# Reading a nanobody interface, swap by swap

The target is a DUF1801 domain-containing protein from Anaerolineae, and the binder is a nanobody.

Target sequence: MSEKTQEVDEYLENLAPERQAALAKLRSLVFEVTPDAVETMKYRMPTYEYGDGVLCAFASQKHYMSLYMDTDIVEKHREELTGLSIGKSCIRFKKMDQLPLDTIKRMLEETAQMRRSAV

Starting nanobody: DVQLVESGGGLVQAGGSLGLSCAASGTTFDFIVVGWYRQAPGKQREMVATSIDPDSTNYADSAKGRFTISRDNAKNTVYLQMNSLKPEDTAVYYCNYDNLGRPRPDSNYWGQGTQVTVSS

Predicted structure:
Amino acid sequence: MSEKTQEVDEYLENLAPERQAALAKLRSLVFEVTPDAVETMKYRMPTYEYGDGVLCAFASQKHYMSLYMDTDIVEKHREELTGLSIGKSCIRFKKMDQLPLDTIKRMLEETAQMRRSAV
Amino acid sequence: DVQLVESGGGLVQAGGSLGLSCAASGTTFDFIVVGWYRQAPGKQREMVATSIDPDSTNYADSAKGRFTISRDNAKNTVYLQMNSLKPEDTAVYYCNYDNLGRPRPDSNYWGQGTQVTVSS
Repeated sequence: MSEKTQEVDEYLENLAPERQAALAKLRSLVFEVTPDAVETMKYRMPTYEYGDGVLCAFASQKHYMSLYMDTDIVEKHREELTGLSIGKSCIRFKKMDQLPLDTIKRMLEETAQMRRSAV
Repeated sequence: DVQLVESGGGLVQAGGSLGLSCAASGTTFDFIVVGWYRQAPGKQREMVATSIDPDSTNYADSAKGRFTISRDNAKNTVYLQMNSLKPEDTAVYYCNYDNLGRPRPDSNYWGQGTQVTVSS
């Protein structure tokens, strides 16, 4: 079982309540999908690693929250993320209810499988 | 192979300015994080500035107000404008590109470095 880090706890505690709740839910979803994920602070944002790479990272930005995920997985699911501002790897949202959590969970599952299968 | 090439280093008087650039060659990338780091002789490499896609930036305290990172994603190039240079800014400056959306080894790249020397 992976452990939640104090650095990420402190990052979340310093956020406004809505942002704290949203990113805490994403944090919980990561560990639900991949209990062995390694949680770190990278580039001053919570980052989750597994196998040969990053599962996801997320941050509270000035005007939105950002979720960074595998480039190929984002492209595969792009049409399921309608209504959001989406780059090649960055999904931007302002409120948690804008994220289709079932889709995000599937994207995390697929990413974990890819990272585990790489030698 | 992907290569990062820094340019713009050199010798400059204290108070002067230099602009550094770093261009990626090889495969076209969508880089999430780009950054400038520096290492003075006998010291650990330290972050100077990072730019996180799309518009987040972060600076070391020693660089704030004097240095500006910028990026041109269409050219796969990152820049560091350095103003009001001080002798303590003397170091080898390295660029770093990180694509968090790809697995290793295709996620992280370092340049070879460019020397900046600031004379008093």

Residues are numbered sequentially along each chain, not by an antibody scheme. Every structure and every binding effect described here is computed rather than measured, and could be wrong.

The starting nanobody sits on the target with all three of its binding loops (CDRs). In CDR1, D30 lies against target K88, I32 against Y68 and S89, and V33 against Y43. In CDR2, N58 hydrogen-bonds to target R44. CDR3 supplies most of the charge: D98 forms a salt bridge with target K42 and R104 forms one with E49, while L100 rests on Y43. The target thus offers a mixed surface, with aromatic and greasy residues (Y43, M45, Y68) beside charged ones (K42, E49, K88, R92). Each variant below is compared with the reference, the best design so far.

## F31→G + V33→I

This variant swaps two neighbors in CDR1, F31→G and V33→I. The pair is expected to enhance affinity, and the variant becomes the reference. F31 had no steady target contact, and G31 makes only faint ones. V33 touched target Y43 alone, whereas I33 also reaches M45 and Y68. Nearby, D30 gains a salt bridge with R92 and a backbone-to-backbone hydrogen bond with K88. Isoleucine's larger nonpolar side chain probably suits this greasy patch, though the swaps were not separated.

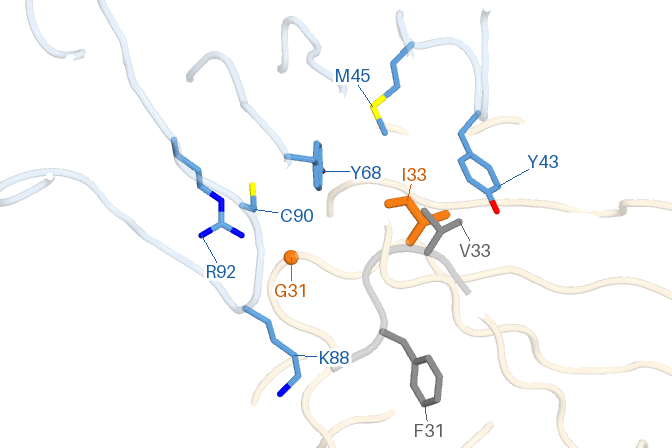
F31→G and V33→I near target residues Y43, M45, Y68, K88, C90 and R92; old side chains are gray, new ones orange and target residues blue. Each close-up shows one of several predicted models, with close polar atoms joined by dashes; the text follows the consensus of the predictions, so the two can differ.

## D30→R + D98→F

Here D30→R in CDR1 is joined by D98→F in CDR3. A large predicted loss of affinity follows, so the reference stays. In the reference, D30 pairs with target R92 and D98 with K42; the model places neither replacement reliably. A likely reason is charge: R30 would bring a positive group toward K88 and R92, which are positive themselves.

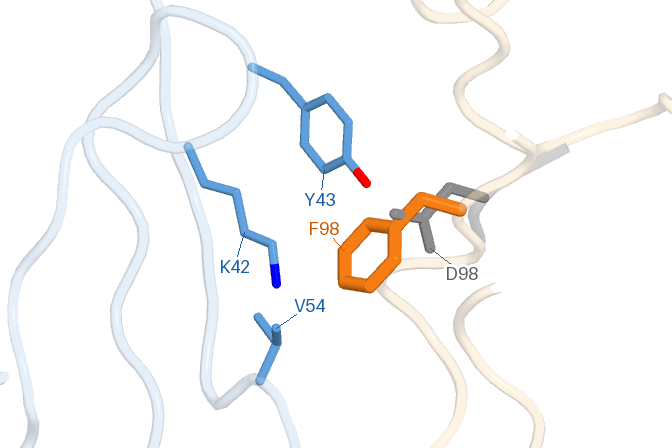
D98→F beside target residues K42, Y43 and V54.

## D30→E + N99→F

D30→E keeps the acid in CDR1 but lengthens it, and N99→F changes CDR3. Predicted affinity decreases, and the reference is kept. E30 holds the salt bridge with target R92 but loses the backbone bond with K88. N99 hydrogen-bonds to target T71 and S89, while F99 has no steady contact. Phenylalanine's side chain cannot form such bonds, which may explain part of the loss.

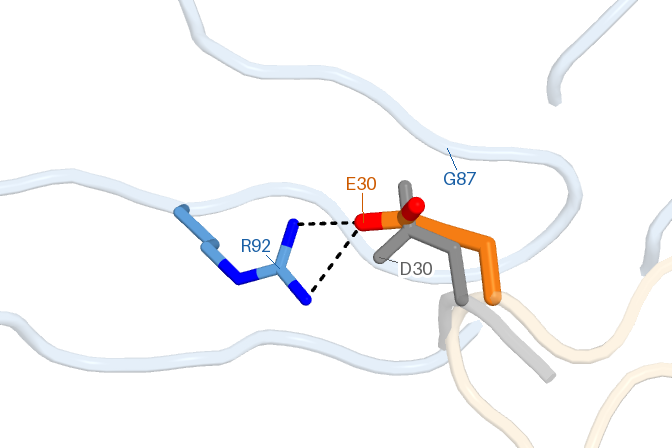
D30→E near target residues G87 and R92.

## D98→P + P103→V

Both swaps fall in CDR3: D98→P and P103→V. Together they are expected to reduce affinity greatly, and the reference does not change. P98 still touches target Y43 but gives up the hydrogen bond there and the salt bridge with K42. V103 loses P103's contact with R115, and N99 drops its bonds to T71 and S89. New backbone bonds from G31 to S89 evidently do not compensate. Losing so many polar links at once is a plausible cause.

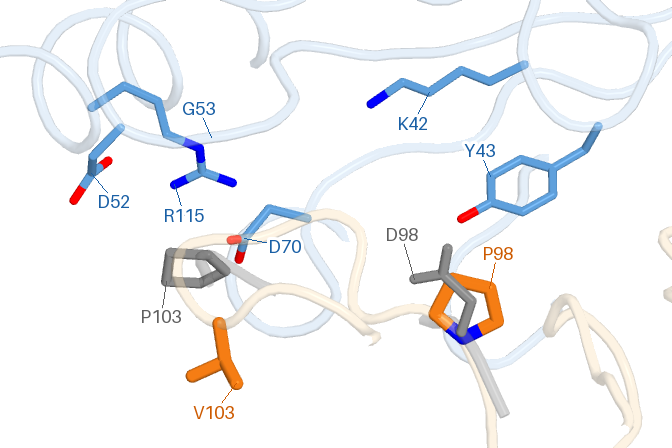
D98→P and P103→V near target residues K42, Y43, D52, G53, D70 and R115.

## I33→R + L100→Y

I33→R in CDR1 comes with L100→Y in CDR3. The predicted loss is large, and the reference stands. I33 rests on target Y43, M45 and Y68, and L100 on V54 and Y68; neither new side chain is placed with confidence. Arginine's charge is probably a poor match for the greasy surroundings of position 33.

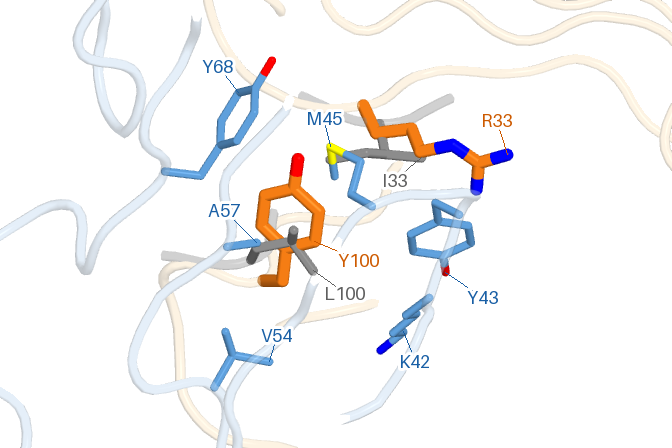
I33→R and L100→Y near target residues K42, Y43, M45, V54, A57 and Y68.

## D53→G + N99→G

Two side chains are stripped away, D53→G in CDR2 and N99→G in CDR3. Predicted affinity is about unchanged, so the reference remains. D53's hydrogen bond to target Y64 disappears, as do N99's bonds to T71 and S89. In exchange, the backbone of G31 bonds to S89 and L100 reaches Y43. These gains may offset the losses.

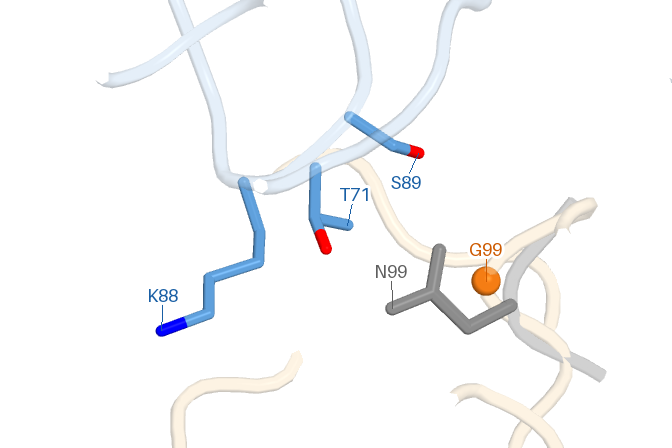
N99→G near target residues T71, K88 and S89.

## I32→P + I52→R

This variant pairs I32→P in CDR1 with I52→R in CDR2. It is expected to reduce affinity by a wide margin, and the reference is retained. P32 moves from target K88 to Y68. R52 still touches M45 and adds hydrogen bonds to Q61 and the backbone of Y43, but the backbone bond to Y68 is gone. D30 also loses its salt bridge with R92. A charged side chain probably fits poorly beside M45, whatever hydrogen bonds it makes.

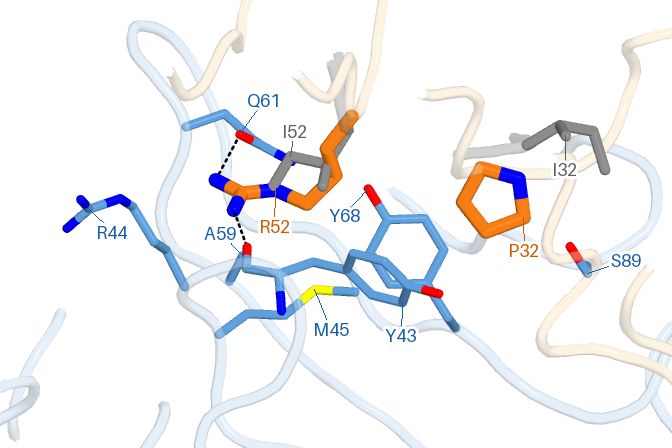
I32→P and I52→R near target residues Y43, R44, M45, A59, Q61, Y68 and S89.

## G31→L + I33→P

CDR1 changes twice, with G31→L and I33→P. The model gives a large loss in affinity, leaving the reference in place. L31 lies against target R92, and P33 keeps Y43 but loses M45 and Y68. D30 gives up both its salt bridge with R92 and its backbone bond with K88. The bulk of L31 may crowd D30 out, though I33→P could contribute as well.

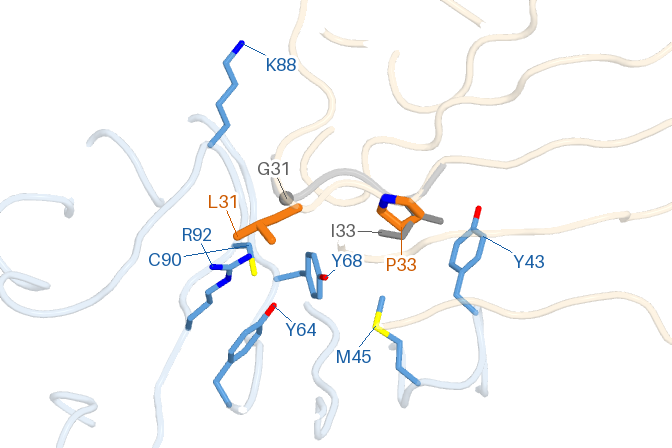
G31→L and I33→P near target residues Y43, M45, Y64, Y68, K88, C90 and R92.

## I32→R + N99→D

I32→R in CDR1 meets N99→D in CDR3. Predicted affinity barely moves, and the reference is unchanged. R32 still lies along target K88 despite their like charges, perhaps because arginine has a long carbon chain of its own. D99 touches T71 but loses the hydrogen bonds to T71 and S89. D98's salt bridge with K42 also goes, while the backbone of G31 gains bonds to S89.

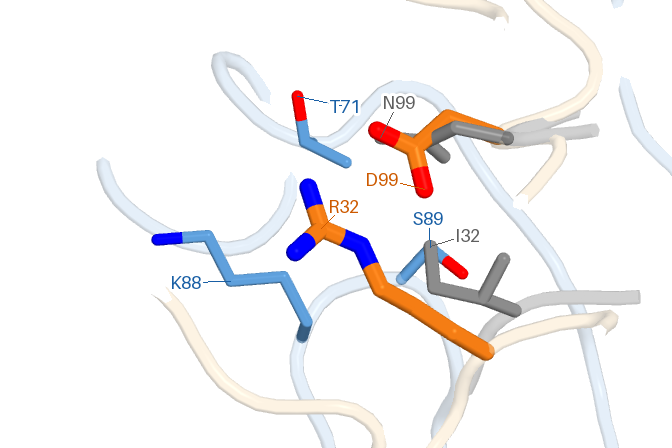
I32→R and N99→D near target residues T71, K88 and S89.

## D30→H + G31→L

Adjacent CDR1 residues change, D30→H and G31→L. Predicted affinity drops sharply, and the reference holds. The whole binder shifts on the target. H30 touches K88 but has no salt bridge with R92, L31 finds no steady contact, and I33 loses M45 and Y68. New CDR2 contacts with Y64, Y68 and R92 do not make up for this. Losing the acid at position 30 is a likely factor.

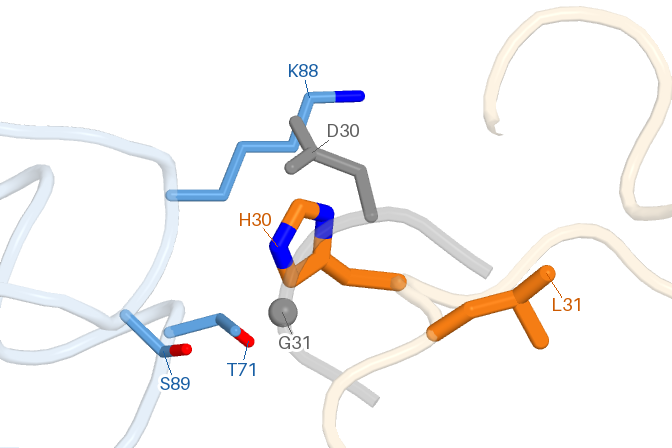
D30→H and G31→L near target residues T71, K88 and S89, with the old binder laid onto the new pose.

## Y97→F + R102→K

In CDR3, Y97→F removes a hydroxyl and R102→K trades one positive residue for another. The result is a predicted loss, and the reference carries on. Y97 made only faint contact with target K88, and F97 makes none that lasts. R102 has a salt bridge with D72, whereas K102 rests on T71 instead. Arginine's broader charged group may hold D72 better. D30 also loses its salt bridge with R92.

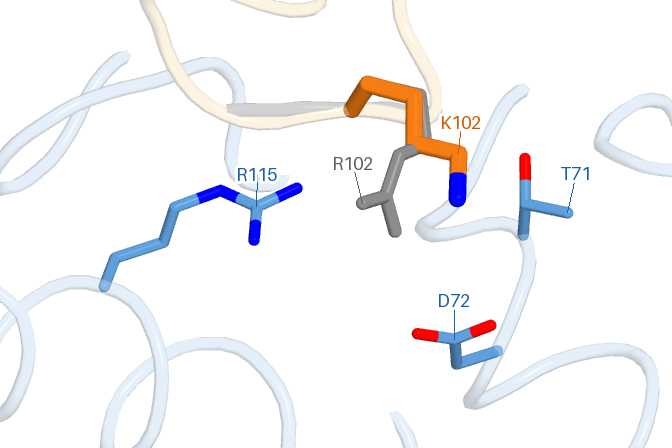
R102→K near target residues T71, D72 and R115.

## D98→N + L100→F

D98→N and L100→F both alter CDR3. A large drop in affinity is predicted, and the reference stays put. N98 keeps a hydrogen bond to target Y43 but not the salt bridge with K42. F100 touches more of the target than L100 did, adding Y43, M45 and A57 to V54 and Y68. I33 loses Y68. The contacts do not explain so large a loss; more contact is not always better.

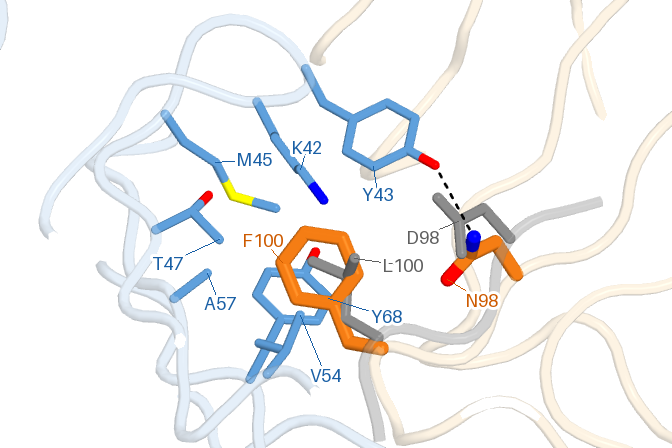
D98→N and L100→F near target residues K42, Y43, M45, T47, V54, A57 and Y68.

## I52→A + L100→K

I52→A shortens a CDR2 side chain, and L100→K puts a charge in CDR3. Affinity is expected to fall steeply, so the reference persists. A52 keeps the backbone bond to target Y68 but loses Y43, M45 and Q61. K100 keeps Y68 but loses V54, and N99's bonds to T71 and S89 vanish. The shared loss of nonpolar contact probably matters.

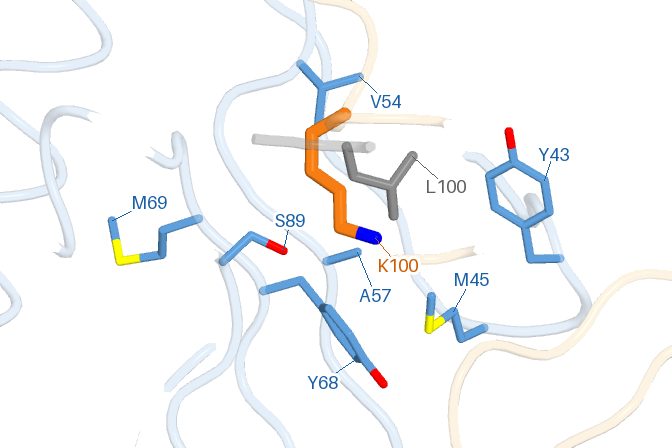
L100→K near target residues Y43, M45, V54, A57, Y68, M69 and S89.

## G31→V + I33→F

CDR1 is changed again, by G31→V and I33→F. This variant shows a large predicted loss, and the reference survives. V31 has no steady contact. F33 keeps target Y43 but not M45 or Y68, and D30 loses its salt bridge with R92. Phenylalanine is nonpolar too, so size or shape may be what fails at position 33.

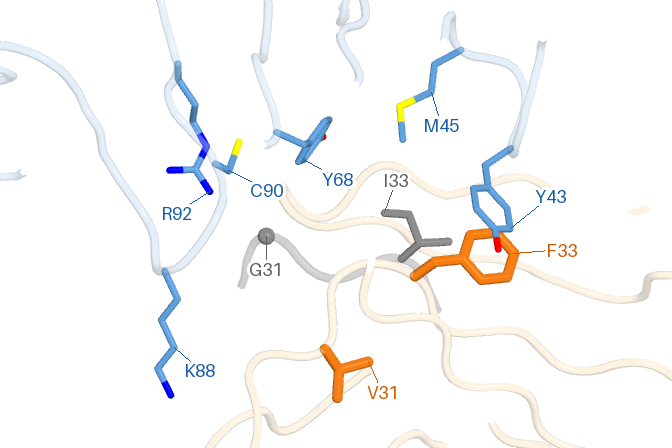
G31→V and I33→F near target residues Y43, M45, Y68, K88, C90 and R92.

## I52→V + N58→Y

CDR2 takes both swaps, I52→V and N58→Y. Predicted affinity increases, and this variant is the new reference. V52 gives up target Y43 and Q61 but keeps M45 and the backbone bond to Y68. N58 touched only R44; Y58 touches R44 and Y43. The added aromatic surface at position 58 plausibly helps, though the pair was tested only together.

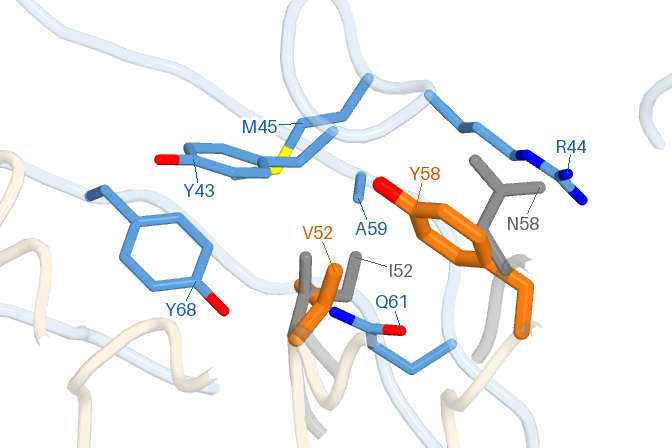
I52→V and N58→Y near target residues Y43, R44, M45, A59, Q61 and Y68.

## F29→I + P105→S

F29→I lies in CDR1 and P105→S in CDR3. The two bring a predicted gain, and the variant becomes the reference. Neither position has a steady target contact before or after. Elsewhere, R104 gains a hydrogen bond to the backbone of target G51, while D98 loses its salt bridge with K42 and P103 its contacts with D52 and R115. The contacts do not clearly explain the gain.

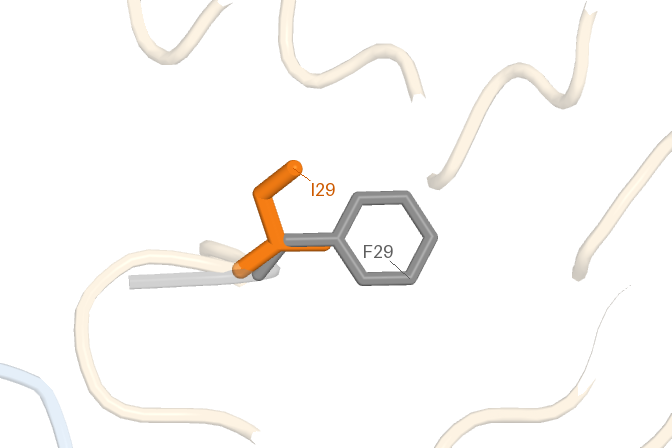
F29→I, with no target residue close enough to be drawn.

## D98→G + N99→D

Neighbors in CDR3 change, D98→G and N99→D. The predicted loss is large, and the reference is not replaced. G98 loses the contact and hydrogen bond D98 made with target Y43, presumably because glycine has no side chain to offer. D99 keeps a hydrogen bond to T71 but not to S89. New backbone bonds from G31 to S89 do not rescue the variant.

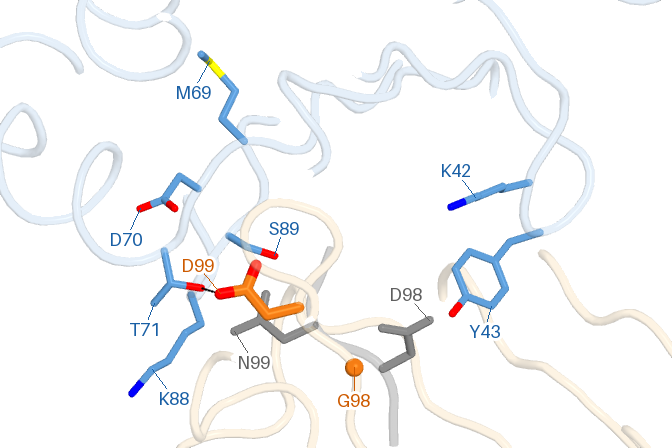
D98→G and N99→D near target residues K42, Y43, M69, D70, T71, K88 and S89.

## D55→Q + D98→V

D55→Q in CDR2 accompanies D98→V in CDR3. Predicted affinity is essentially level, and the reference stays. Q55 still touches target K62 and adds a hydrogen bond to it. V98 loses the hydrogen bond to Y43 but keeps nonpolar contact, which may soften the loss. P98 kept that contact too, in a variant that fared far worse, so the point is unsettled.

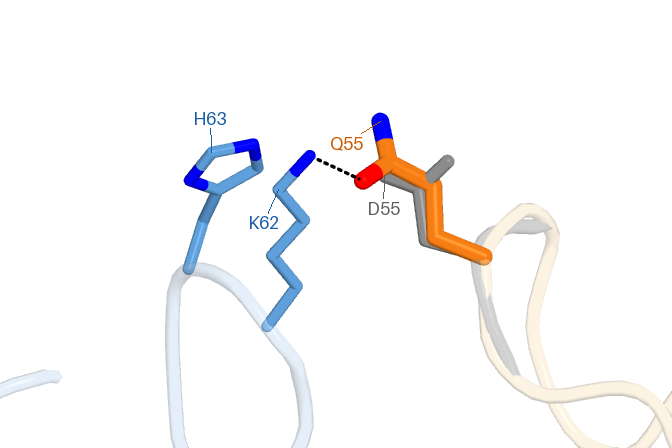
D55→Q near target residues K62 and H63.

## The final design

The best design overall is the F29→I + P105→S variant, which also carries G31, I33, V52 and Y58. Its predicted affinity is far better than the starting nanobody's.

Final nanobody: DVQLVESGGGLVQAGGSLGLSCAASGTTIDGIIVGWYRQAPGKQREMVATSVDPDSTYYADSAKGRFTISRDNAKNTVYLQMNSLKPEDTAVYYCNYDNLGRPRSDSNYWGQGTQVTVSS

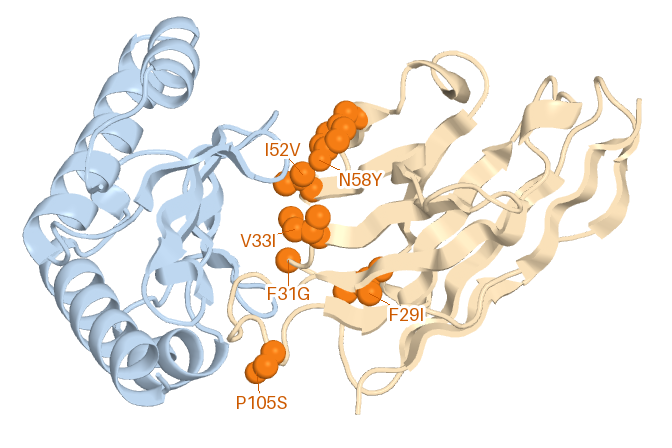
The whole final complex, with the target pale blue, the binder pale orange and the side chains that differ from the start shown as orange spheres.

## What this target wants from a binder

The predictions favor an acid at position 30, ideally aspartate, facing target K88 and R92; arginine, histidine and glutamate all came with losses. Beside it, they favor glycine at 31, since leucine and valine accompanied large losses. Position 33 wants isoleucine against Y43, M45 and Y68; arginine, proline and phenylalanine all fared badly there.

In CDR2, a mid-sized nonpolar residue suits position 52, with valine in the best design and arginine and alanine in poor variants. Tyrosine looks favorable at 58, beside Y43 and R44.

In CDR3, leucine is the safest choice at 100, as tyrosine, phenylalanine and lysine all came with large losses. Arginine at 102 can pair with D72, and R104, never varied, pairs with E49 throughout. Position 98 is less clear: aspartate is the safe choice, yet valine was tolerated once. Position 99 accepted glycine or aspartate in some pairings, but phenylalanine came with a loss.

Above all, avoid positive charge at 30, charge in the greasy patch around 33, 52 and 100, and bulk at 31. Every swap was made in a pair, so each of these lessons is a lead to test singly.